Biochemist: Which surface does this nanobody cover on FlgA, the flagellar basal body P-ring formation chaperone from Brevundimonas sp.?

The target sequence is: GMSARRALRAGQAISLRDLTTPVVIARNDMVEVLYQDNGIELTITGRAQRQAAVGEVVQVMNLQSNRTIEAVAVAPGRALAGPAALAMRTP

The starting nanobody is: QVQLVESGGALVQPGGSLRLSCAASGFTDPIYLIRWYRQAPGKEREWVAGMFVYTGKTSYEDSVKGRFTISRDDARNTVYLQMNSLKPEDTAVYYCNVISRRSYWGQGTQVTVSS

This is the structural model for those sequences.
């Protein structure tokens, strides 16, 4: 997924020089979050509290507990949480 | 079965260069993140470099920025870490890490920078 601002040409390689980093999570999307911390690994599913492009931080709310977790968007509907994920966030 | 196999670690002098490789096989789920970590003796494993597979965008720990480059060769299913201007402080076991449905780790390869 690339943003709607990318240049489109049939059958040609596309330059990304003028494109923004793709938004892969929309506000209120259901997102699968892989949490990792020092050998502990688990998956949660929750609702995104904002939109996020790849590498951006998004808070994801677990609807059963109403608690949120900070995660880094990595792909459509997918995010990674924990200390090592936050190290890769974009400013 | 998923396998990650690192290679390329060696003994080099300060200022030297090395290229580490991580050959990946057996993945049936999408790969989201590819990372390199290192662990020096007596220290905890630390993140060094990463690549967001969806965009190809890379990120680096501050002490290696400008000296190390993560890249991949999709045809060979291999990830690389090019390490330039090596310092004694870079001495560590280097680990390949891949995030797919879960996290996978290689066995590590030893890099030693010593005069």
């Amino acid at each position: 997924g690339m943003s709607a601002r990318r240049a489109l040409r049939a059958g040609q390689a596309i330059s990304l020089r003028d494109l923004t980093t793709p938004v892969v999570i929309a506000r209120n999307d259901m997102v699968e979050v892989l949490y990792q911390d020092n050998g502990i690994e688990l998956t949660i599913t929750g609702r995104a509290q904002r939109q996020a492009a790849v590498g951006e931080v998004v808070q994801v709310m677990n609807l059963q507990s109403n608690r949120t977790i900070e995660a880094v968007a990595v792909a459509p509907g997918r995010a990674l949480a924990g200390p090592a994920a936050l190290a890769m966030r974009t400013p | 079965q998923v396998q990650l196999v690192e290679s390329g670690g060696a003994l080099v002098q300060p200022g030297g260069s090395l290229r580490l490789s991580c050959a990946a096989s057996g993945f049936t789920d999408p790969i989201y993140l590819i990372r390199w970590y290192r662990q020096a003796p007596g220290k905890e494993r630390e993140w060094v470099a990463g690549m967001f597979v969806y965009t190809g965008k890379t990120s680096y720990e501050d002490s290696v920025k400008g000296r190390f480059t993560i890249s991949r060769d999709d045809a060979r299913n291999t990830v690389y870490l090019q390490m330039n201007s090596l310092k004694p402080e870079d001495t560590a076991v280097y680990y390949c890490n891949v995030i797919s449905r879960r996290s996978y780790w290689g066995q590590g390869t030893q890099v030693t920078v010593s005069s």

Structural biologist: It covers a largely hydrophobic patch, including the target's strand residues V72, V74 and L80 and helix residue M88, bordered by polar Q36, E41 and R78. The structures and binding outcomes here are all computed, not measured. Numbering runs sequentially along each chain, without an antibody scheme.

Biochemist: What's the verdict on the binder mutations Y to F at position 32 in CDR1 and F to H at position 52 in CDR2?

Structural biologist: Very unfavourable, with far weaker predicted binding. Originally, Y32 hydrogen-bonds to target R78, and F52 lies against target V54, G55, V72, V74 and M88. The mutant cannot be placed reliably, so losing the hydroxyl and making the patch more polar are only possible causes.

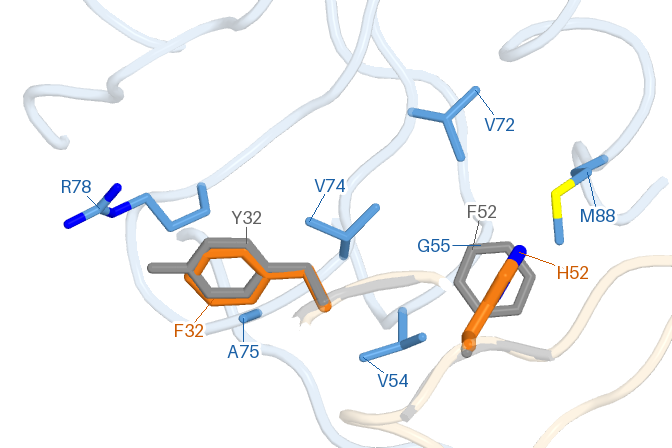
Y to F at position 32 and F to H at position 52, overlaid on the earlier pose, with old side chains gray, new ones orange and target residues, including V74, R78 and M88, blue. These views use one predicted model apiece and draw its polar contacts as dashes; the discussion ignores those that don't recur across predictions.

Biochemist: Can R to K at position 102 with S to N at position 103, in CDR3, be regarded as beneficial for engaging the target?

Structural biologist: No, the pair is predicted to be detrimental. R102 only grazes the target, and lysine finds no lasting contact. N103 meets target L34 and E41 but lacks serine's hydrogen bond to target Q36, which may be the cost.

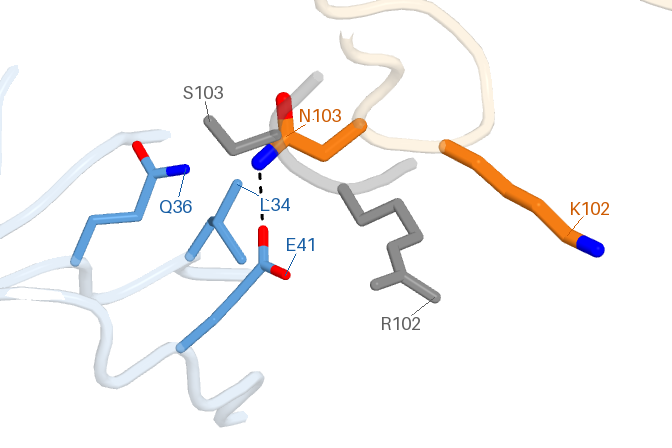
R to K at position 102 and S to N at position 103, beside target L34, Q36 and E41.

Biochemist: Could P to D at position 30, Y to V at position 54, I to Y at position 99 and S to G at position 100 give a tighter hold?

Structural biologist: Yes, a tighter predicted hold, making this the best design so far. In CDR2, residue 54 trades target V24 and P76 for the target's own V54. In CDR3, residue 99 moves from target L80 to L34 and V74, while the backbones of G100 and R101 bond to target R78. D30 makes no stable contact, and Y32 loses its bond to R78. No single mutation can take the credit.

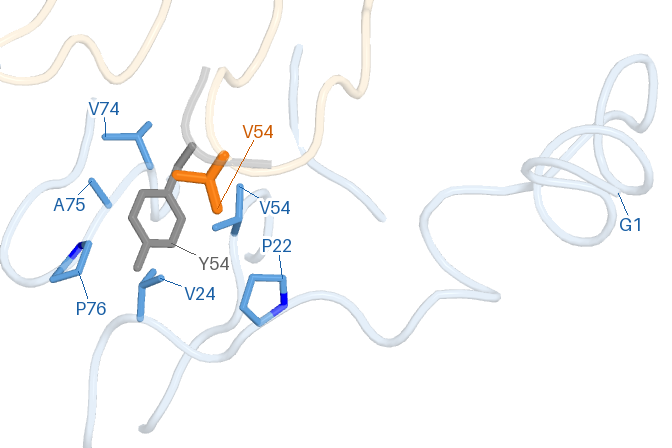
Y to V at position 54, with target V24, V54 and P76.

Biochemist: What's the verdict on Y to Q at position 32 with R to D at position 101?

Structural biologist: Unfavourable, with weaker modelled binding. Q32 keeps target A75 but loses the ring's packing against target R78. D101 only brushes R78, without the backbone hydrogen bond, so an opposite charge doesn't guarantee a salt bridge.

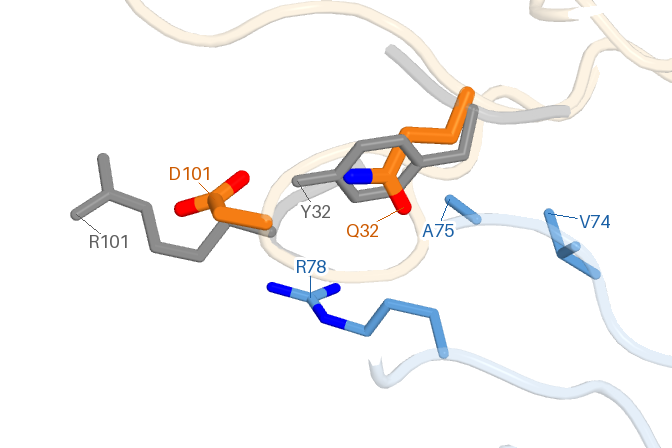
Y to Q at position 32 and R to D at position 101, near target A75 and R78.

Biochemist: Can T to I at position 55 be considered beneficial?

Structural biologist: No, it is predicted to be inconsequential. This CDR2 threonine already touches target P22 and V54. Isoleucine adds target T21 without a clear gain, so threonine stays.

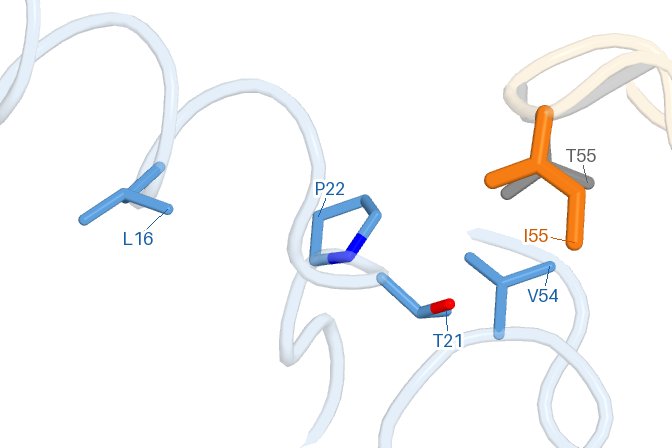
T to I at position 55, with target T21, P22 and V54.

Biochemist: Could K to E at position 57 with S to A at position 103 tighten the hold?

Structural biologist: No, a looser hold is expected. In CDR2, residue 57 swaps contact with target T90 for a salt bridge to target R17. Alanine, lacking a hydroxyl, loses serine's hydrogen bonds to target Q36 and E41, and R101's backbone releases target R78. Those losses may outweigh the bridge.

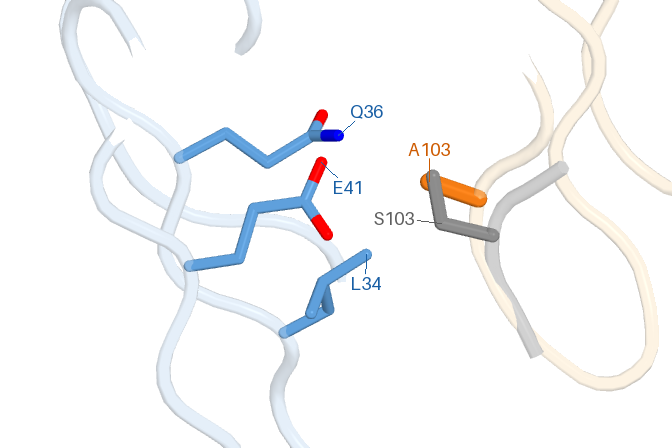
S to A at position 103, beside target L34, Q36 and E41.

Biochemist: What's the verdict on G to R at position 100?

Structural biologist: Unfavourable: predicted binding weakens. Glycine's backbone hydrogen bond to target R78 disappears, and arginine finds no lasting partner. Its bulk may disturb the loop's shape.

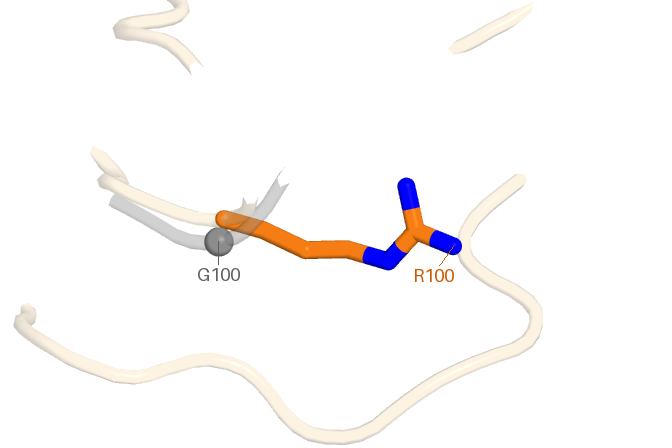
G to R at position 100, with no target residue close enough to be drawn.

Biochemist: Can R to H at position 35 with S to R at position 103 be regarded as beneficial?

Structural biologist: No, it is computed to be highly detrimental. In CDR1, H35 keeps target M88 but loses L80 and the hydrogen bond to Q36. R103 forms a salt bridge with target E41, yet also gives up a bond to Q36. Leaving that glutamine without either partner may be the problem.

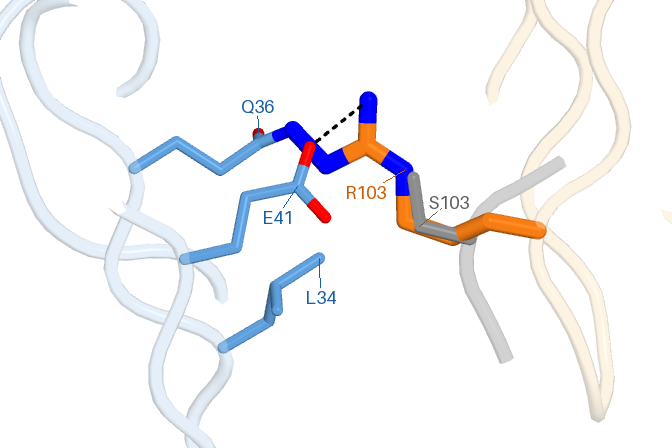
S to R at position 103, with target L34, Q36 and E41.

Biochemist: Could Y to L at position 99 give the binder a firmer grip?

Structural biologist: No, the modelled grip loosens. Tyrosine rests against target L34 and V74, whereas leucine only skims them and L80. The site seems to reward the ring's reach beyond simple hydrophobicity.

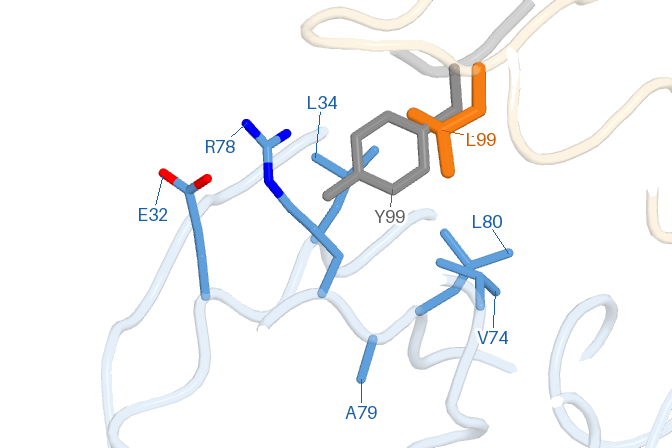
Y to L at position 99, among target L34, V74 and L80.

Biochemist: What's the verdict on L to F at position 33?

Structural biologist: Very unfavourable, with far weaker predicted binding. This CDR1 leucine sits against target M88. A rigid ring may not fit there, but the mutant has no trustworthy bound arrangement to confirm that.

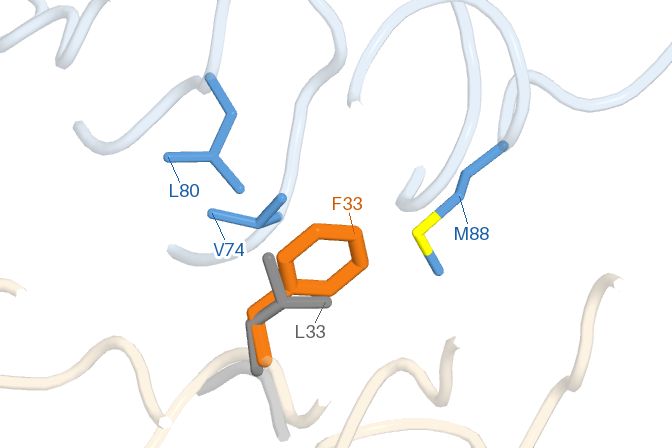
L to F at position 33, with target V74, L80 and M88.

Biochemist: Can T to Y at position 55 be counted as beneficial?

Structural biologist: No, it is predicted to be strongly detrimental. Tyrosine keeps target P22 and reaches T20 and T21, but leaves target V54. Threonine and isoleucine both retain that valine, suggesting that a smaller, branched side chain fits better.

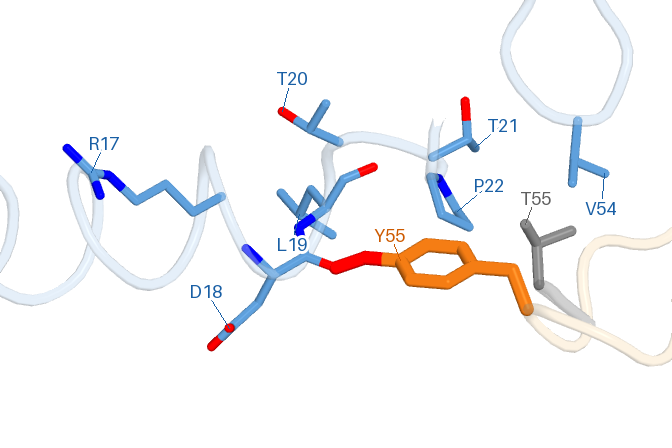
T to Y at position 55, near target T20, T21, P22 and V54.

Biochemist: Could F to Y at position 52 give a tighter hold?

Structural biologist: No, the computed hold stays similar. The ring covers the same hydrophobic patch and adds a hydrogen bond to the backbone of target M88. That may only repay the cost of stripping water from the hydroxyl. Phenylalanine stays.

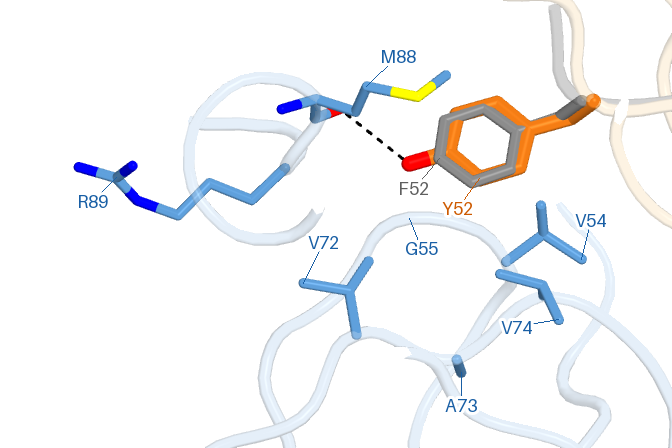
F to Y at position 52, with target V54, V72, V74 and M88.

Biochemist: What's the verdict on S to E at position 59 with Y to H at position 99?

Structural biologist: Very unfavourable: binding is expected to be much weaker. Beforehand, S59 in CDR2 touches target M88, and Y99 meets target L34 and V74. Charge or polarity may suit those greasy partners poorly, but without a dependable placement, contacts cannot explain the result.

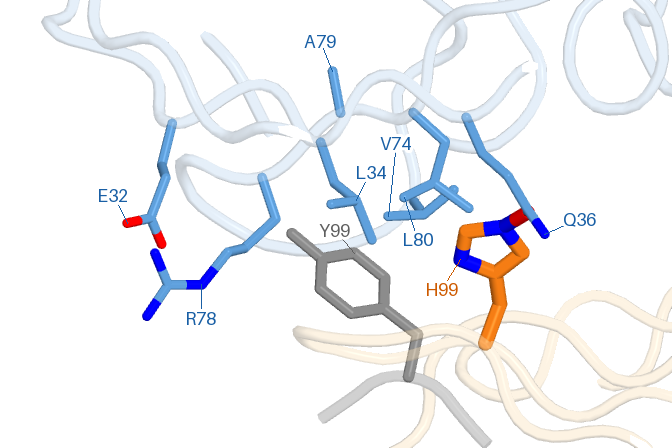
Y to H at position 99, among target E32, L34, V74 and R78.

Biochemist: Can R to I at position 35 be regarded as beneficial for engagement?

Structural biologist: Yes, it is predicted to be beneficial, and becomes the best design so far. Arginine bonds to target Q36 and lies against L80 and M88, while isoleucine makes only glancing contacts. However, binder Y37 and N97 now engage Q36, though S103 lets go of it, and binder L33 gains target V74. Removing a long, charged side chain may let its neighbours settle closer.

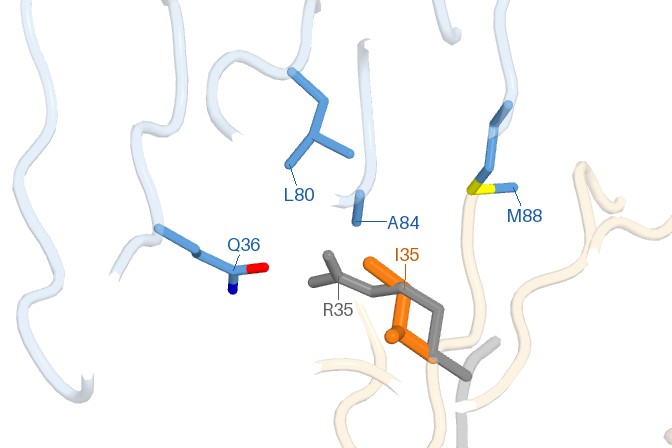
R to I at position 35, with target Q36, L80, A84 and M88.

Biochemist: Could D to F at position 29, I to M at position 34, I to R at position 35 and Y to I at position 99 tighten the hold?

Structural biologist: No, the predicted hold is looser. Binder residues 29 and 34 in CDR1 have no stable target contact either way. R35 regains its bond to target Q36 as Y37 loses its own. I99 keeps target L34 but lacks tyrosine's current hydrogen bond to target E32 and packing against R78. These reversions are the likelier causes.

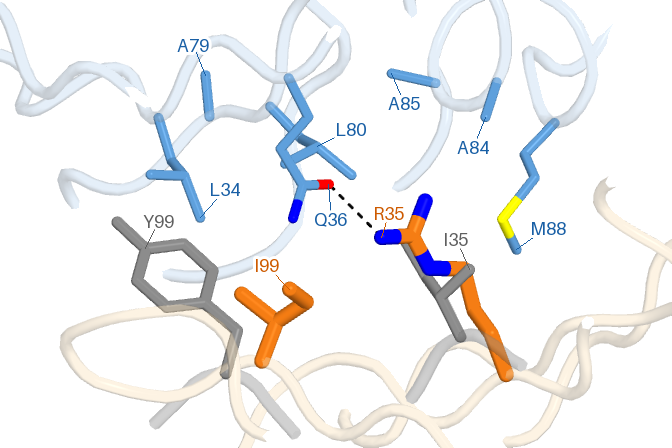
I to R at position 35 and Y to I at position 99, with target L34, Q36, L80 and M88.

Biochemist: What's the verdict on Y to N at position 99 with G to F at position 100?

Structural biologist: Unfavourable, with weaker computed binding. The short asparagine merely grazes target L34 and Q36, giving up tyrosine's packing and its bond to target E32. F100, like glycine here, hardly meets target R78, so it appears to offer no compensation.

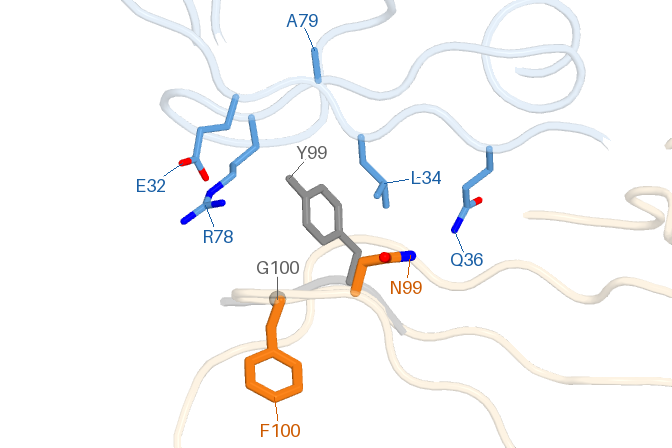
Y to N at position 99 and G to F at position 100, near target E32, L34 and R78.

Biochemist: Can V to I at position 54 with G to S at position 100 be considered beneficial?

Structural biologist: Yes, the pair is modelled as beneficial and gives the best design so far. The longer I54 keeps the target's V54 and adds its A75. The backbones of S100 and R101 bond to target R78, and binder I35 settles against target L80. Either mutation could be responsible.

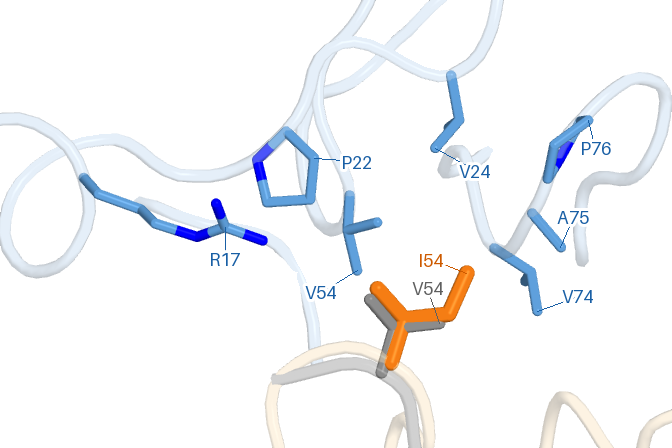
V to I at position 54, with target V54, V74 and A75.

Biochemist: Could I to T at position 35, F to Y at position 52, T to I at position 55 and S to E at position 59 give a tighter hold?

Structural biologist: No, a looser one is predicted. T35 loses target L80, and Y52 bonds to the backbone of target M88 but loses V74. I55 adds target T21 and P22, while E59 still touches M88. The mutations at 52 and 55 are each neutral in an earlier design, which points tentatively to 35, 59 or the combination.

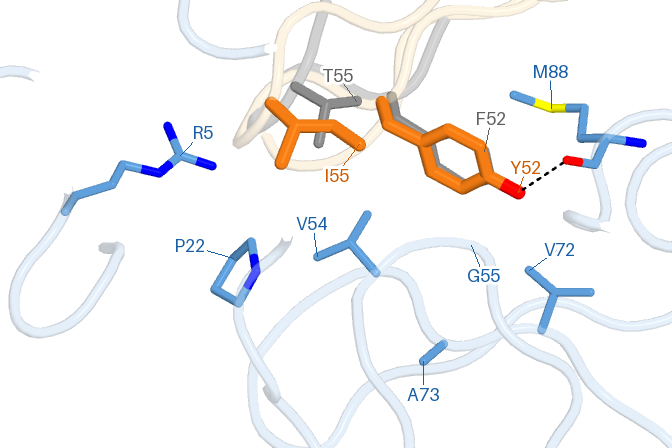
F to Y at position 52 and T to I at position 55, with target P22, V54, V72 and M88.

Biochemist: Which design is best overall?

Structural biologist: The one carrying P to D at position 30, R to I at position 35, Y to I at position 54 and I to Y at position 99, with serine restored at 100. Its predicted binding is far better than the starting design's, and its interface is modelled with confidence.

Its sequence is: QVQLVESGGALVQPGGSLRLSCAASGFTDDIYLIIWYRQAPGKEREWVAGMFVITGKTSYEDSVKGRFTISRDDARNTVYLQMNSLKPEDTAVYYCNVYSRRSYWGQGTQVTVSS

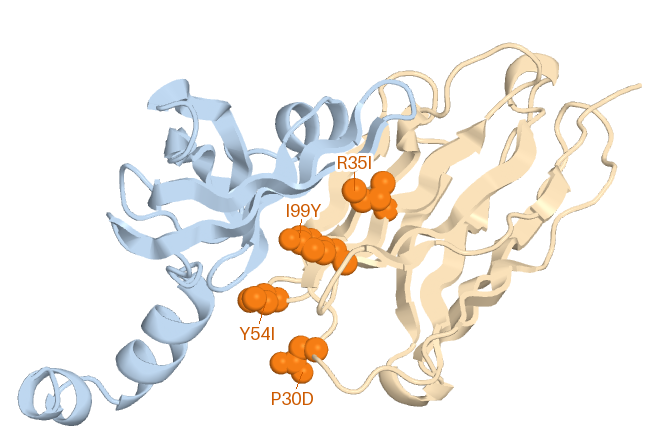
The whole final complex, with the target pale blue, the binder pale orange and side chains that differ from the start as orange spheres.

Biochemist: So what does this target want from a binder?

Structural biologist: The predictions favour a hydrophobic centre: phenylalanine or tyrosine at binder position 52 over target V72, V74 and M88, leucine at 33, and isoleucine rather than arginine at 35, near target L80. Branched side chains at 54 and 55 suit the target's V54.

Around that centre, they favour tyrosine at 32 against target R78, tyrosine at 99 reaching target E32 and L34, and a small residue at 100 that allows backbone bonds to R78. Serine at 103 partners target E41, while binder Y37 and N97 satisfy target Q36. They argue against aromatic rings at 33 or 55, bulk at 100, smaller residues at 99, and trading the hydrogen bonds of S103 for a salt bridge.